Binder replacements against a bacterial DUF559 domain-containing protein

Target, the DUF559 domain-containing protein: MVGELGFIPEYRFDEKRRWRFDFANPELRIAIEIEGGVWTHGRHTRAIGYRNDIEKYNSATIAGWRVLRFLPEELSTTRPLMMINQLIQQL

Starting minibinder: QETEEEEVFRLIFYFALNFRSPKRLERALKRLRAAGRAELPPEYEDRLKDLAARLLADPEAFMRSPLSEEDIEALRALMEAKEELEQ

This is the structural model for those sequences.
Amino acid sequence: MVGELGFIPEYRFDEKRRWRFDFANPELRIAIEIEGGVWTHGRHTRAIGYRNDIEKYNSATIAGWRVLRFLPEELSTTRPLMMINQLIQQL
Amino acid sequence: QETEEEEVFRLIFYFALNFRSPKRLERALKRLRAAGRAELPPEYEDRLKDLAARLLADPEAFMRSPLSEEDIEALRALMEAKEELEQ
């Protein structure tokens, strides 16, 4: 069954840690992350971000979220939408 | 550090993700009008309806299409209004 709320931008799924998904459907527990800026950060900053992402995504998985991750350049194609539809069809 | 190009891609993606059919857009616009506090200008609603028709007709072309500044403004207004309604 498809949810009534659709996908909400900048969805905060953990109030204490201030973690957000770029988009999320909370009724379906599907989250979408657009992975930009990876090569624009310095090595030290990237290590800090990497550690935080591990904790964030493990926490999301434990809370029952299904997270899909896409690169910004993929957004000019239909591939992300096709993959999201595939996931929705399995629910 | 989001660039303007990245913002535009996100707006296009948001629209395509939520308004795959003109009927879904019409329901969203009806809800915004009924709520009263997040109502969109009529010219923005017209632009959004055209965008939904373009998306339905050819999704691949839609995702690649450059948008006018007016289309971008209408998308921003829609996303902000929907966020406000969900308060």

All structures and binding outcomes here are computed predictions, not laboratory measurements.

Trial 1 makes the replacement p.Glu60Ser in binder helix 4, where the glutamate rests against target Thr78. In silico, the variant is level with the starting design, which remains the baseline. Ser60 only grazes Thr78, suggesting that close packing here contributes little.

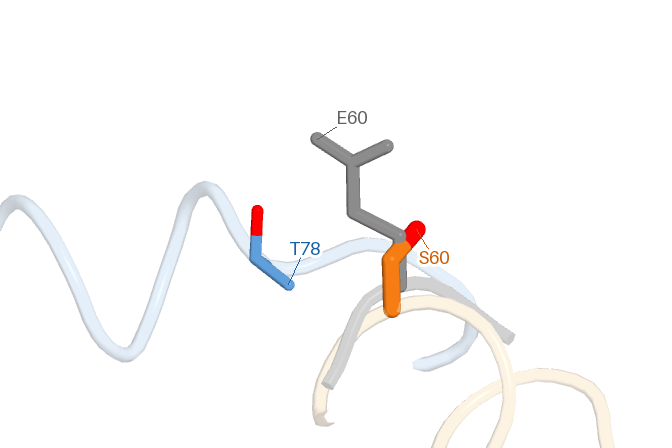
The p.Glu60Ser site beside target Thr78, with the old side chain in gray, the new one in orange and the target in blue. The close-ups each come from a single predicted structure, whose polar contacts are dashed; the description keeps to bonds found in a majority of the models.

Trial 2 combines p.Phe13Gln/p.Leu17Ala/p.Arg20Ile. In binder helix 1, Phe13 contacts target Phe23, Ile32, Leu75, Pro80, Leu81 and Ile84, while Leu17 meets target Phe7, Phe23, Ile32, Leu81 and Ile84. The binder's loop residue Arg20 hydrogen-bonds to target Asn85. This variant greatly underperforms the baseline in silico. No reliable pose emerges. Withdrawing large nonpolar side chains from a hydrophobic patch is a likely cause, though the replacements cannot be judged separately.

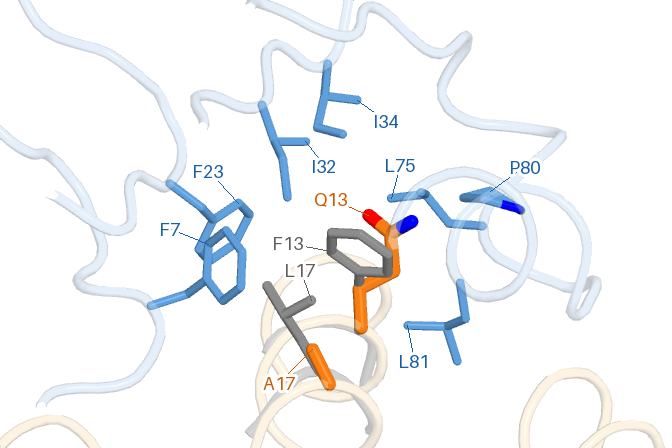
The p.Phe13Gln/p.Leu17Ala replacements laid onto the baseline pose, near target Phe7, Phe23, Ile32, Leu75 and Leu81.

Trial 3 tests p.Leu17Glu alone, changing the leucine that lies among target Phe7, Phe23, Ile32, Leu81 and Ile84. It underperforms in silico by a wide margin, and the binder cannot be placed with confidence. Burying a carboxylate among these nonpolar residues probably strips it of water without offering a compensating partner.

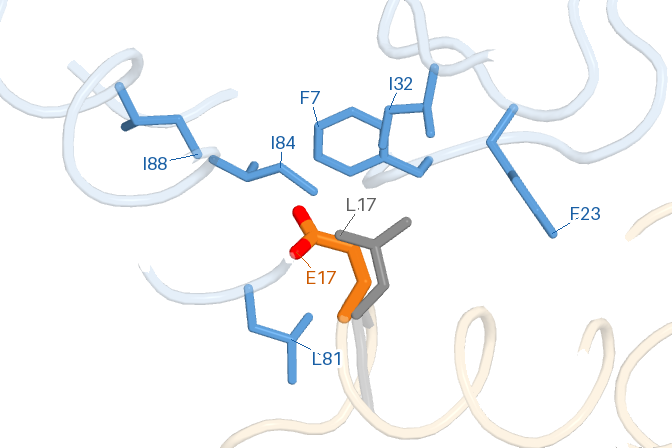
The p.Leu17Glu variant laid onto the baseline pose, among target Phe7, Phe23, Ile32, Leu81 and Ile84.

Trial 4 is p.Phe13Trp/p.Tyr14Phe/p.Leu17Met. Binder Phe13 and Leu17 cover the hydrophobic patch, and neighboring Tyr14 leans on target Pro9 and Phe23. The baseline far outperforms this combination in silico. The pose is too uncertain to assign contacts. All the new side chains are hydrophobic, so shape probably matters too; tryptophan may be too bulky, but this trial does not isolate it.

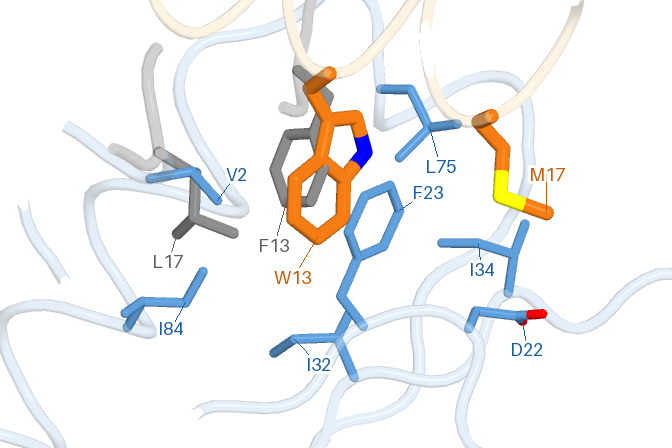
The p.Phe13Trp/p.Leu17Met replacements with target Phe23, Ile32, Leu75 and Ile84.

Trial 5 introduces p.Arg10Gln/p.Ala16Ile/p.Met79Ile. In binder helix 1, Arg10 forms a salt bridge with target Asp22 and Ala16 brushes target Leu81; in helix 5, Met79 contacts target Pro9. In silico, the variant underperforms heavily and yields no dependable pose. Neutral glutamine cannot keep the salt bridge, and β-branched isoleucine may fit poorly at the other helical sites. Either could contribute.

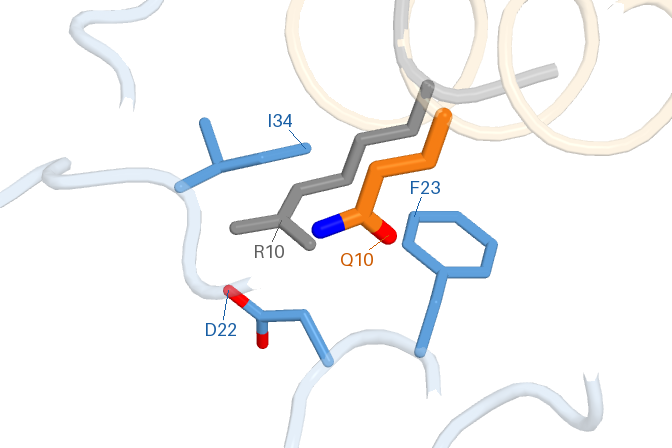
The p.Arg10Gln site with target Asp22, Phe23 and Ile34.

Trial 6 applies p.Phe13Tyr/p.Tyr14Glu/p.Met63Phe. Binder Phe13 occupies the hydrophobic patch, Tyr14 meets target Pro9 and Phe23, and Met63 in helix 4 lies along target Ser76 and Thr77. The result underperforms the baseline substantially in silico. In a shifted pose, Tyr13 keeps target Phe23, Leu75 and Pro80 and hydrogen-bonds to the Leu75 backbone, but loses Ile32, Leu81 and Ile84. Glu14 retains only target Pro9, and Phe63 meets target Thr77, Thr78 and Leu81. Binder Arg10 gains target Trp39 but loses its salt bridge. Added polarity may displace helix 1 from the patch, with new contacts failing to compensate.

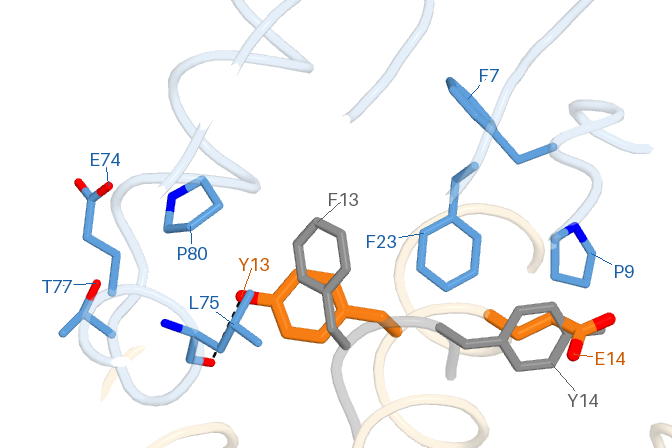
The p.Phe13Tyr/p.Tyr14Glu replacements with target Pro9, Phe23, Leu75 and Pro80.

Trial 7 makes p.Lys82Arg in binder helix 5, where the lysine hydrogen-bonds to the backbone of target Leu5. The variant roughly matches the baseline in silico and is not kept. Arg82 only skims target Phe7, and binder Met63 loses target Ser76, so these contacts appear dispensable in this setting.

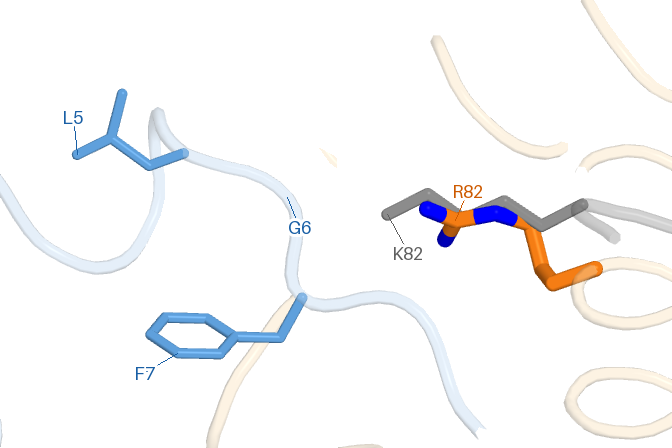
The p.Lys82Arg site beside target Leu5, Gly6 and Phe7.

Trial 8 tests p.Phe9Gly in binder helix 1, where the ring sits against target Leu75. This replacement outperforms the baseline in silico and is carried forward. Gly9 hardly reaches Leu75, while binder Leu17 loses target Phe23 and binder Met63 loses target Ser76. These losses do not explain the gain. Possibly the ring hinders how the helix settles.

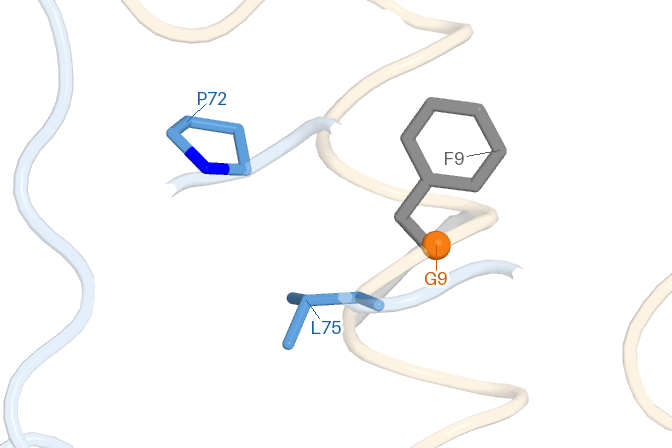
The p.Phe9Gly site with target Pro72 and Leu75.

Trial 9 is p.Arg24Gln in binder helix 2. The arginine touches target Val2 and hydrogen-bonds to the backbone of target Gly3. Performance in silico is essentially unchanged, and the baseline stands. Gln24 keeps that bond and packs against Gly3, while binder Asn18 and Arg20 gain hydrogen bonds to target Gly6 and Asn85, respectively. A neutral donor seems sufficient here.

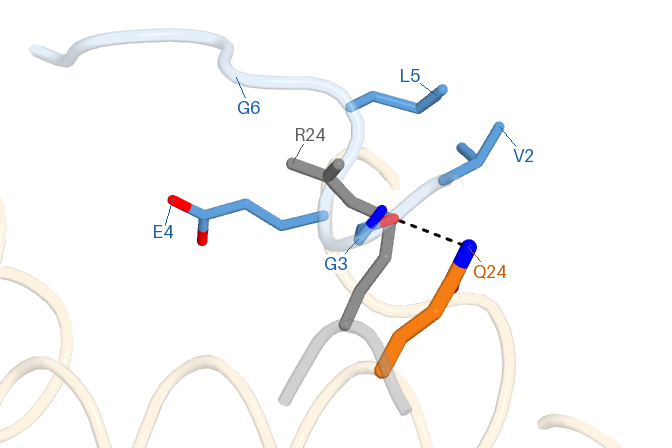
The p.Arg24Gln site along target Val2, Gly3 and Glu4.

Trial 10 places p.Glu83Phe in binder helix 5, where the glutamate contacts target Pro9 and Glu10. In silico it is on a par with the baseline and is not adopted. Phe83 touches the same residues, suggesting that this site needs no negative charge and gains little from a ring.

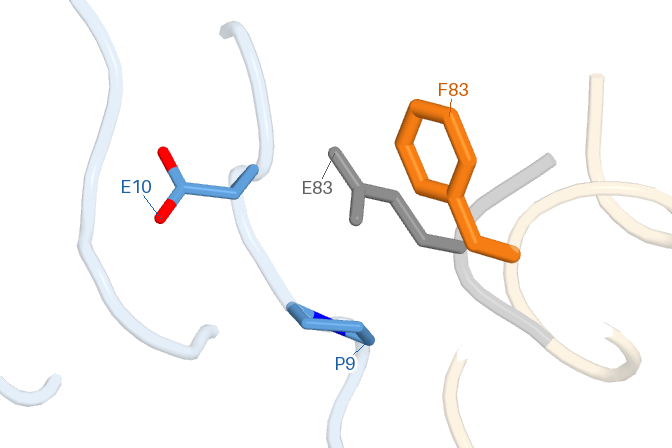
The p.Glu83Phe site with target Pro9 and Glu10.

Trial 11 combines p.Gly9Val/p.Leu17Phe/p.Met79Phe. Binder Gly9 grazes target Leu75, Leu17 contacts target Phe7, Ile32, Leu81 and Ile84, and Met79 meets target Pro9 and Phe23. The combination underperforms in silico. The binder docks differently, with Val9 on target Met1, Val2 and Leu81, Phe17 on target Asp22, Phe23, Ile34 and Leu75, and Phe79 on target Ser76. The combined bulk probably does not fit the earlier arrangement.

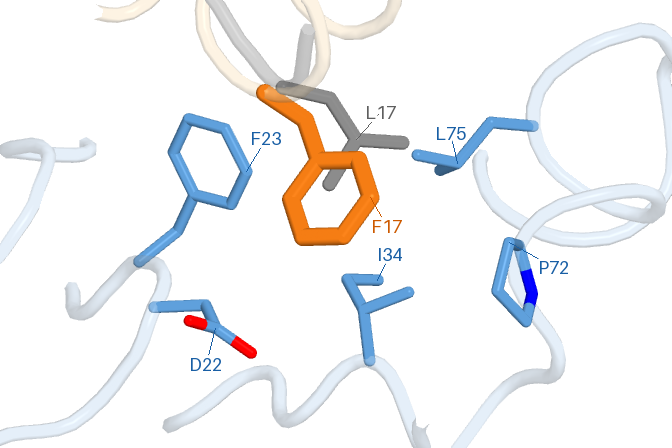
The p.Leu17Phe site, with the old binder laid onto the new pose, near target Asp22, Phe23, Ile34 and Leu75.

Trial 12 introduces p.Phe13Gly/p.Ala16Val/p.Arg31Asn. Binder Phe13 fills the patch around target Phe23 and Ile32, whereas Ala16 and helix 2 residue Arg31 lightly touch target Leu81 and Glu4, respectively. In silico, the variant underperforms severely. Its placement is unreliable. Removing the deeply engaged ring is the likeliest cause, although the other replacements may contribute.

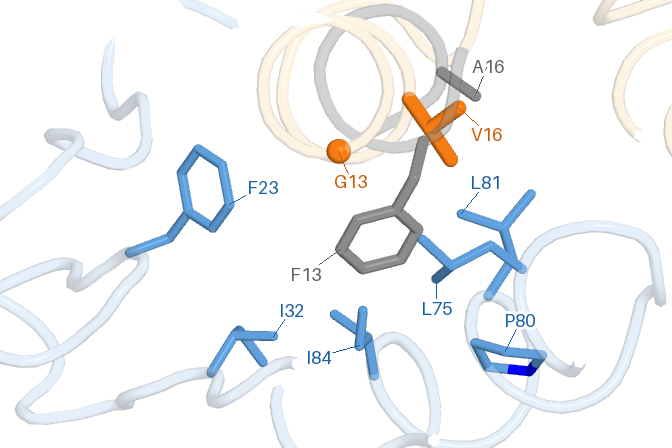
The p.Phe13Gly/p.Ala16Val replacements with target Phe23, Ile32, Leu75 and Leu81.

Trial 13 applies p.Arg24Val/p.Pro59Phe/p.Glu83Tyr. Binder Arg24 touches target Val2 and bonds to the Gly3 backbone, Pro59 in helix 4 brushes target Thr78, and Glu83 meets target Pro9 and Glu10. The baseline outperforms this variant in silico. Val24 lies against target Gly3 and Glu4 without the hydrogen bond, Phe59 reaches target Thr78 and Leu81, and Tyr83 keeps only target Pro9. Binder Leu17 and Met79 lose target Ile32 and Phe23, respectively, so gains at the rim may come at the expense of central packing.

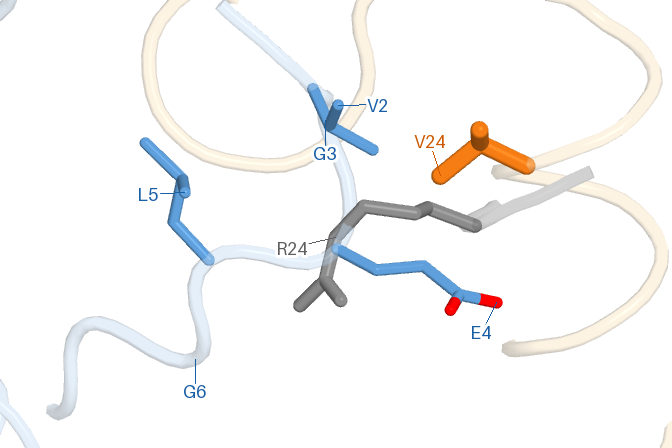
The p.Arg24Val site along target Val2, Gly3 and Glu4.

Trial 14 is p.Arg10Leu/p.Glu60Tyr/p.Glu86Asp. In this baseline, binder Arg10 forms salt bridges with target Glu10 and Asp22 and touches target Phe23. Glu60 rests on target Thr78, and helix 5 residue Glu86 on target Ile8. The variant underperforms in silico by a large margin. Leu10 contacts target Phe23, Trp39 and Leu75, Tyr60 spreads over target Thr78, Leu81 and Met82, and the shorter Asp86 scarcely reaches target Ile8 and Pro9. The added nonpolar contact probably cannot offset the lost salt bridges and looser helix 5 packing.

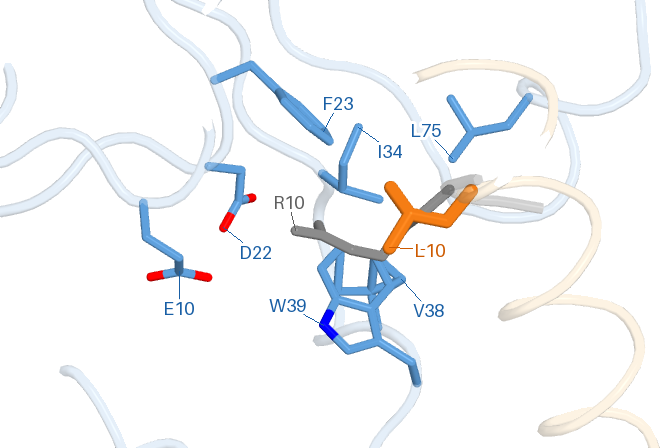
The p.Arg10Leu site with target Glu10, Asp22, Phe23, Trp39 and Leu75.

Trial 15 combines p.Tyr14Phe/p.Leu17Met/p.Lys82Arg. Binder Tyr14 contacts target Pro9 and Phe23, Leu17 meets target Phe7, Ile32, Leu81 and Ile84, and Lys82 now has no stable partner. In silico, the set outperforms the baseline and replaces it. Phe14 keeps the tyrosine's contacts, Met17 trades target Ile32 for Phe23, and Arg82 bonds to the backbone of target Leu5 while leaning on Pro9. Binder Phe13 gains target Phe70, and binder Ala16 closes on target Leu81. Flexible methionine and a less polar ring may let the core settle, though no single replacement can take the credit. Both also appear in trial 4, which points toward Trp13 as the problem there, but the designs differ at binder positions 9 and 82 as well.

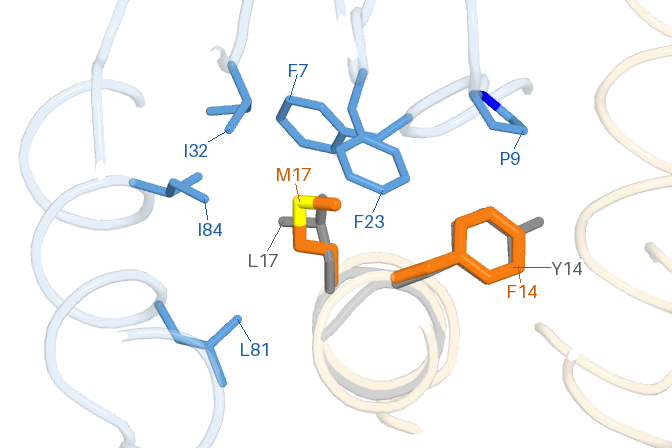
The p.Tyr14Phe/p.Leu17Met replacements with target Phe7, Pro9, Phe23, Leu81 and Ile84.

Trial 16 tests p.Arg31Glu/p.Arg64Ser/p.Glu86Ala. Binder Arg31 grazes target Leu5, Arg64 in helix 4 grazes target Ser76, and Glu86 contacts target Ile8. The variant comes out about even in silico, and the baseline is retained. Glu31 has no lasting contact, Ser64 still brushes target Ser76, and Ala86 keeps target Ile8. Binder Arg24 loses its backbone hydrogen bond to the target. That bond and these peripheral charges seem to matter little.

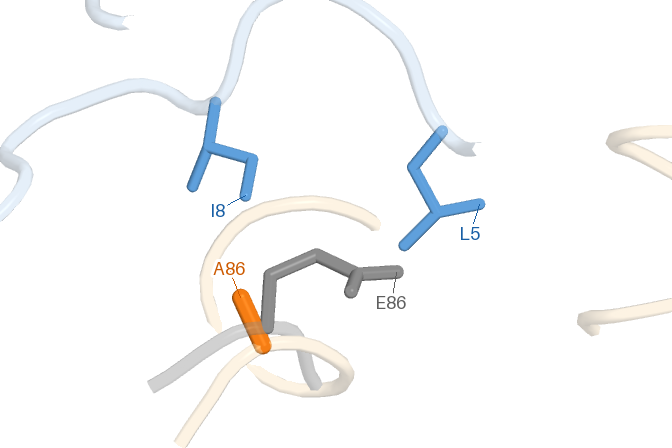
The p.Glu86Ala site with target Leu5 and Ile8.

The best design overall carries p.Phe9Gly/p.Tyr14Phe/p.Leu17Met/p.Lys82Arg, from trials 8 and 15. It far outperforms the starting design in silico, and its interface is predicted with confidence.

Final minibinder: QETEEEEVGRLIFFFAMNFRSPKRLERALKRLRAAGRAELPPEYEDRLKDLAARLLADPEAFMRSPLSEEDIEALRALMEAREELEQ

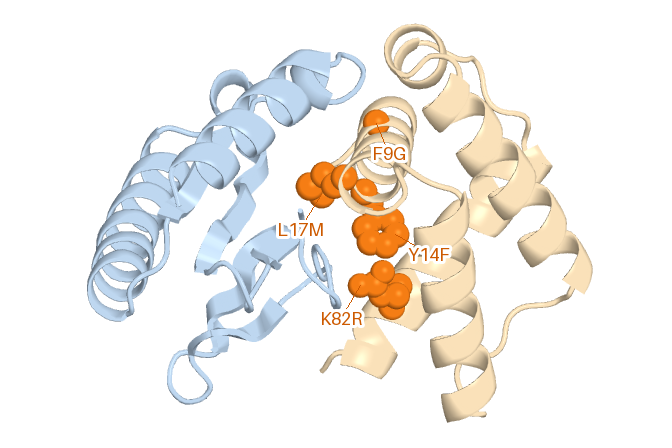
The final complex, with the target in pale blue, the binder in pale orange and side chains that differ from the start as orange spheres.

The predictions favor a binder whose helix 1 lays well-fitted nonpolar side chains into the target's hydrophobic patch. Binder Phe13 is central, reaching target Phe23, Ile32, Phe70, Leu75, Pro80, Leu81 and Ile84. Every variant with glutamine, tryptophan, tyrosine or glycine there fares far worse, although each carries other replacements. Binder position 17 suits leucine or methionine against target Phe7, Leu81 and Ile84, and position 14 suits an aromatic ring over target Pro9 and Phe23. At binder position 9, glycine is favored over phenylalanine.

Around this core, the predictions favor keeping binder Arg10 paired with target Glu10 and Asp22. The best design also has binder Asn18 and Arg82 bonding to the backbone of target Phe7 and Leu5, Met79 covering target Pro9 and Phe23, and Met63 lying along target Ser76, Thr77 and Leu81, though their separate contributions are unresolved. Binder positions 24, 31, 60, 64, 83 and 86 each tolerate a replacement without clear benefit. The predictions argue against a negative charge at binder position 17 and, less directly, against polar or oversized side chains in the core and trading the Arg10 salt bridges for more nonpolar contact.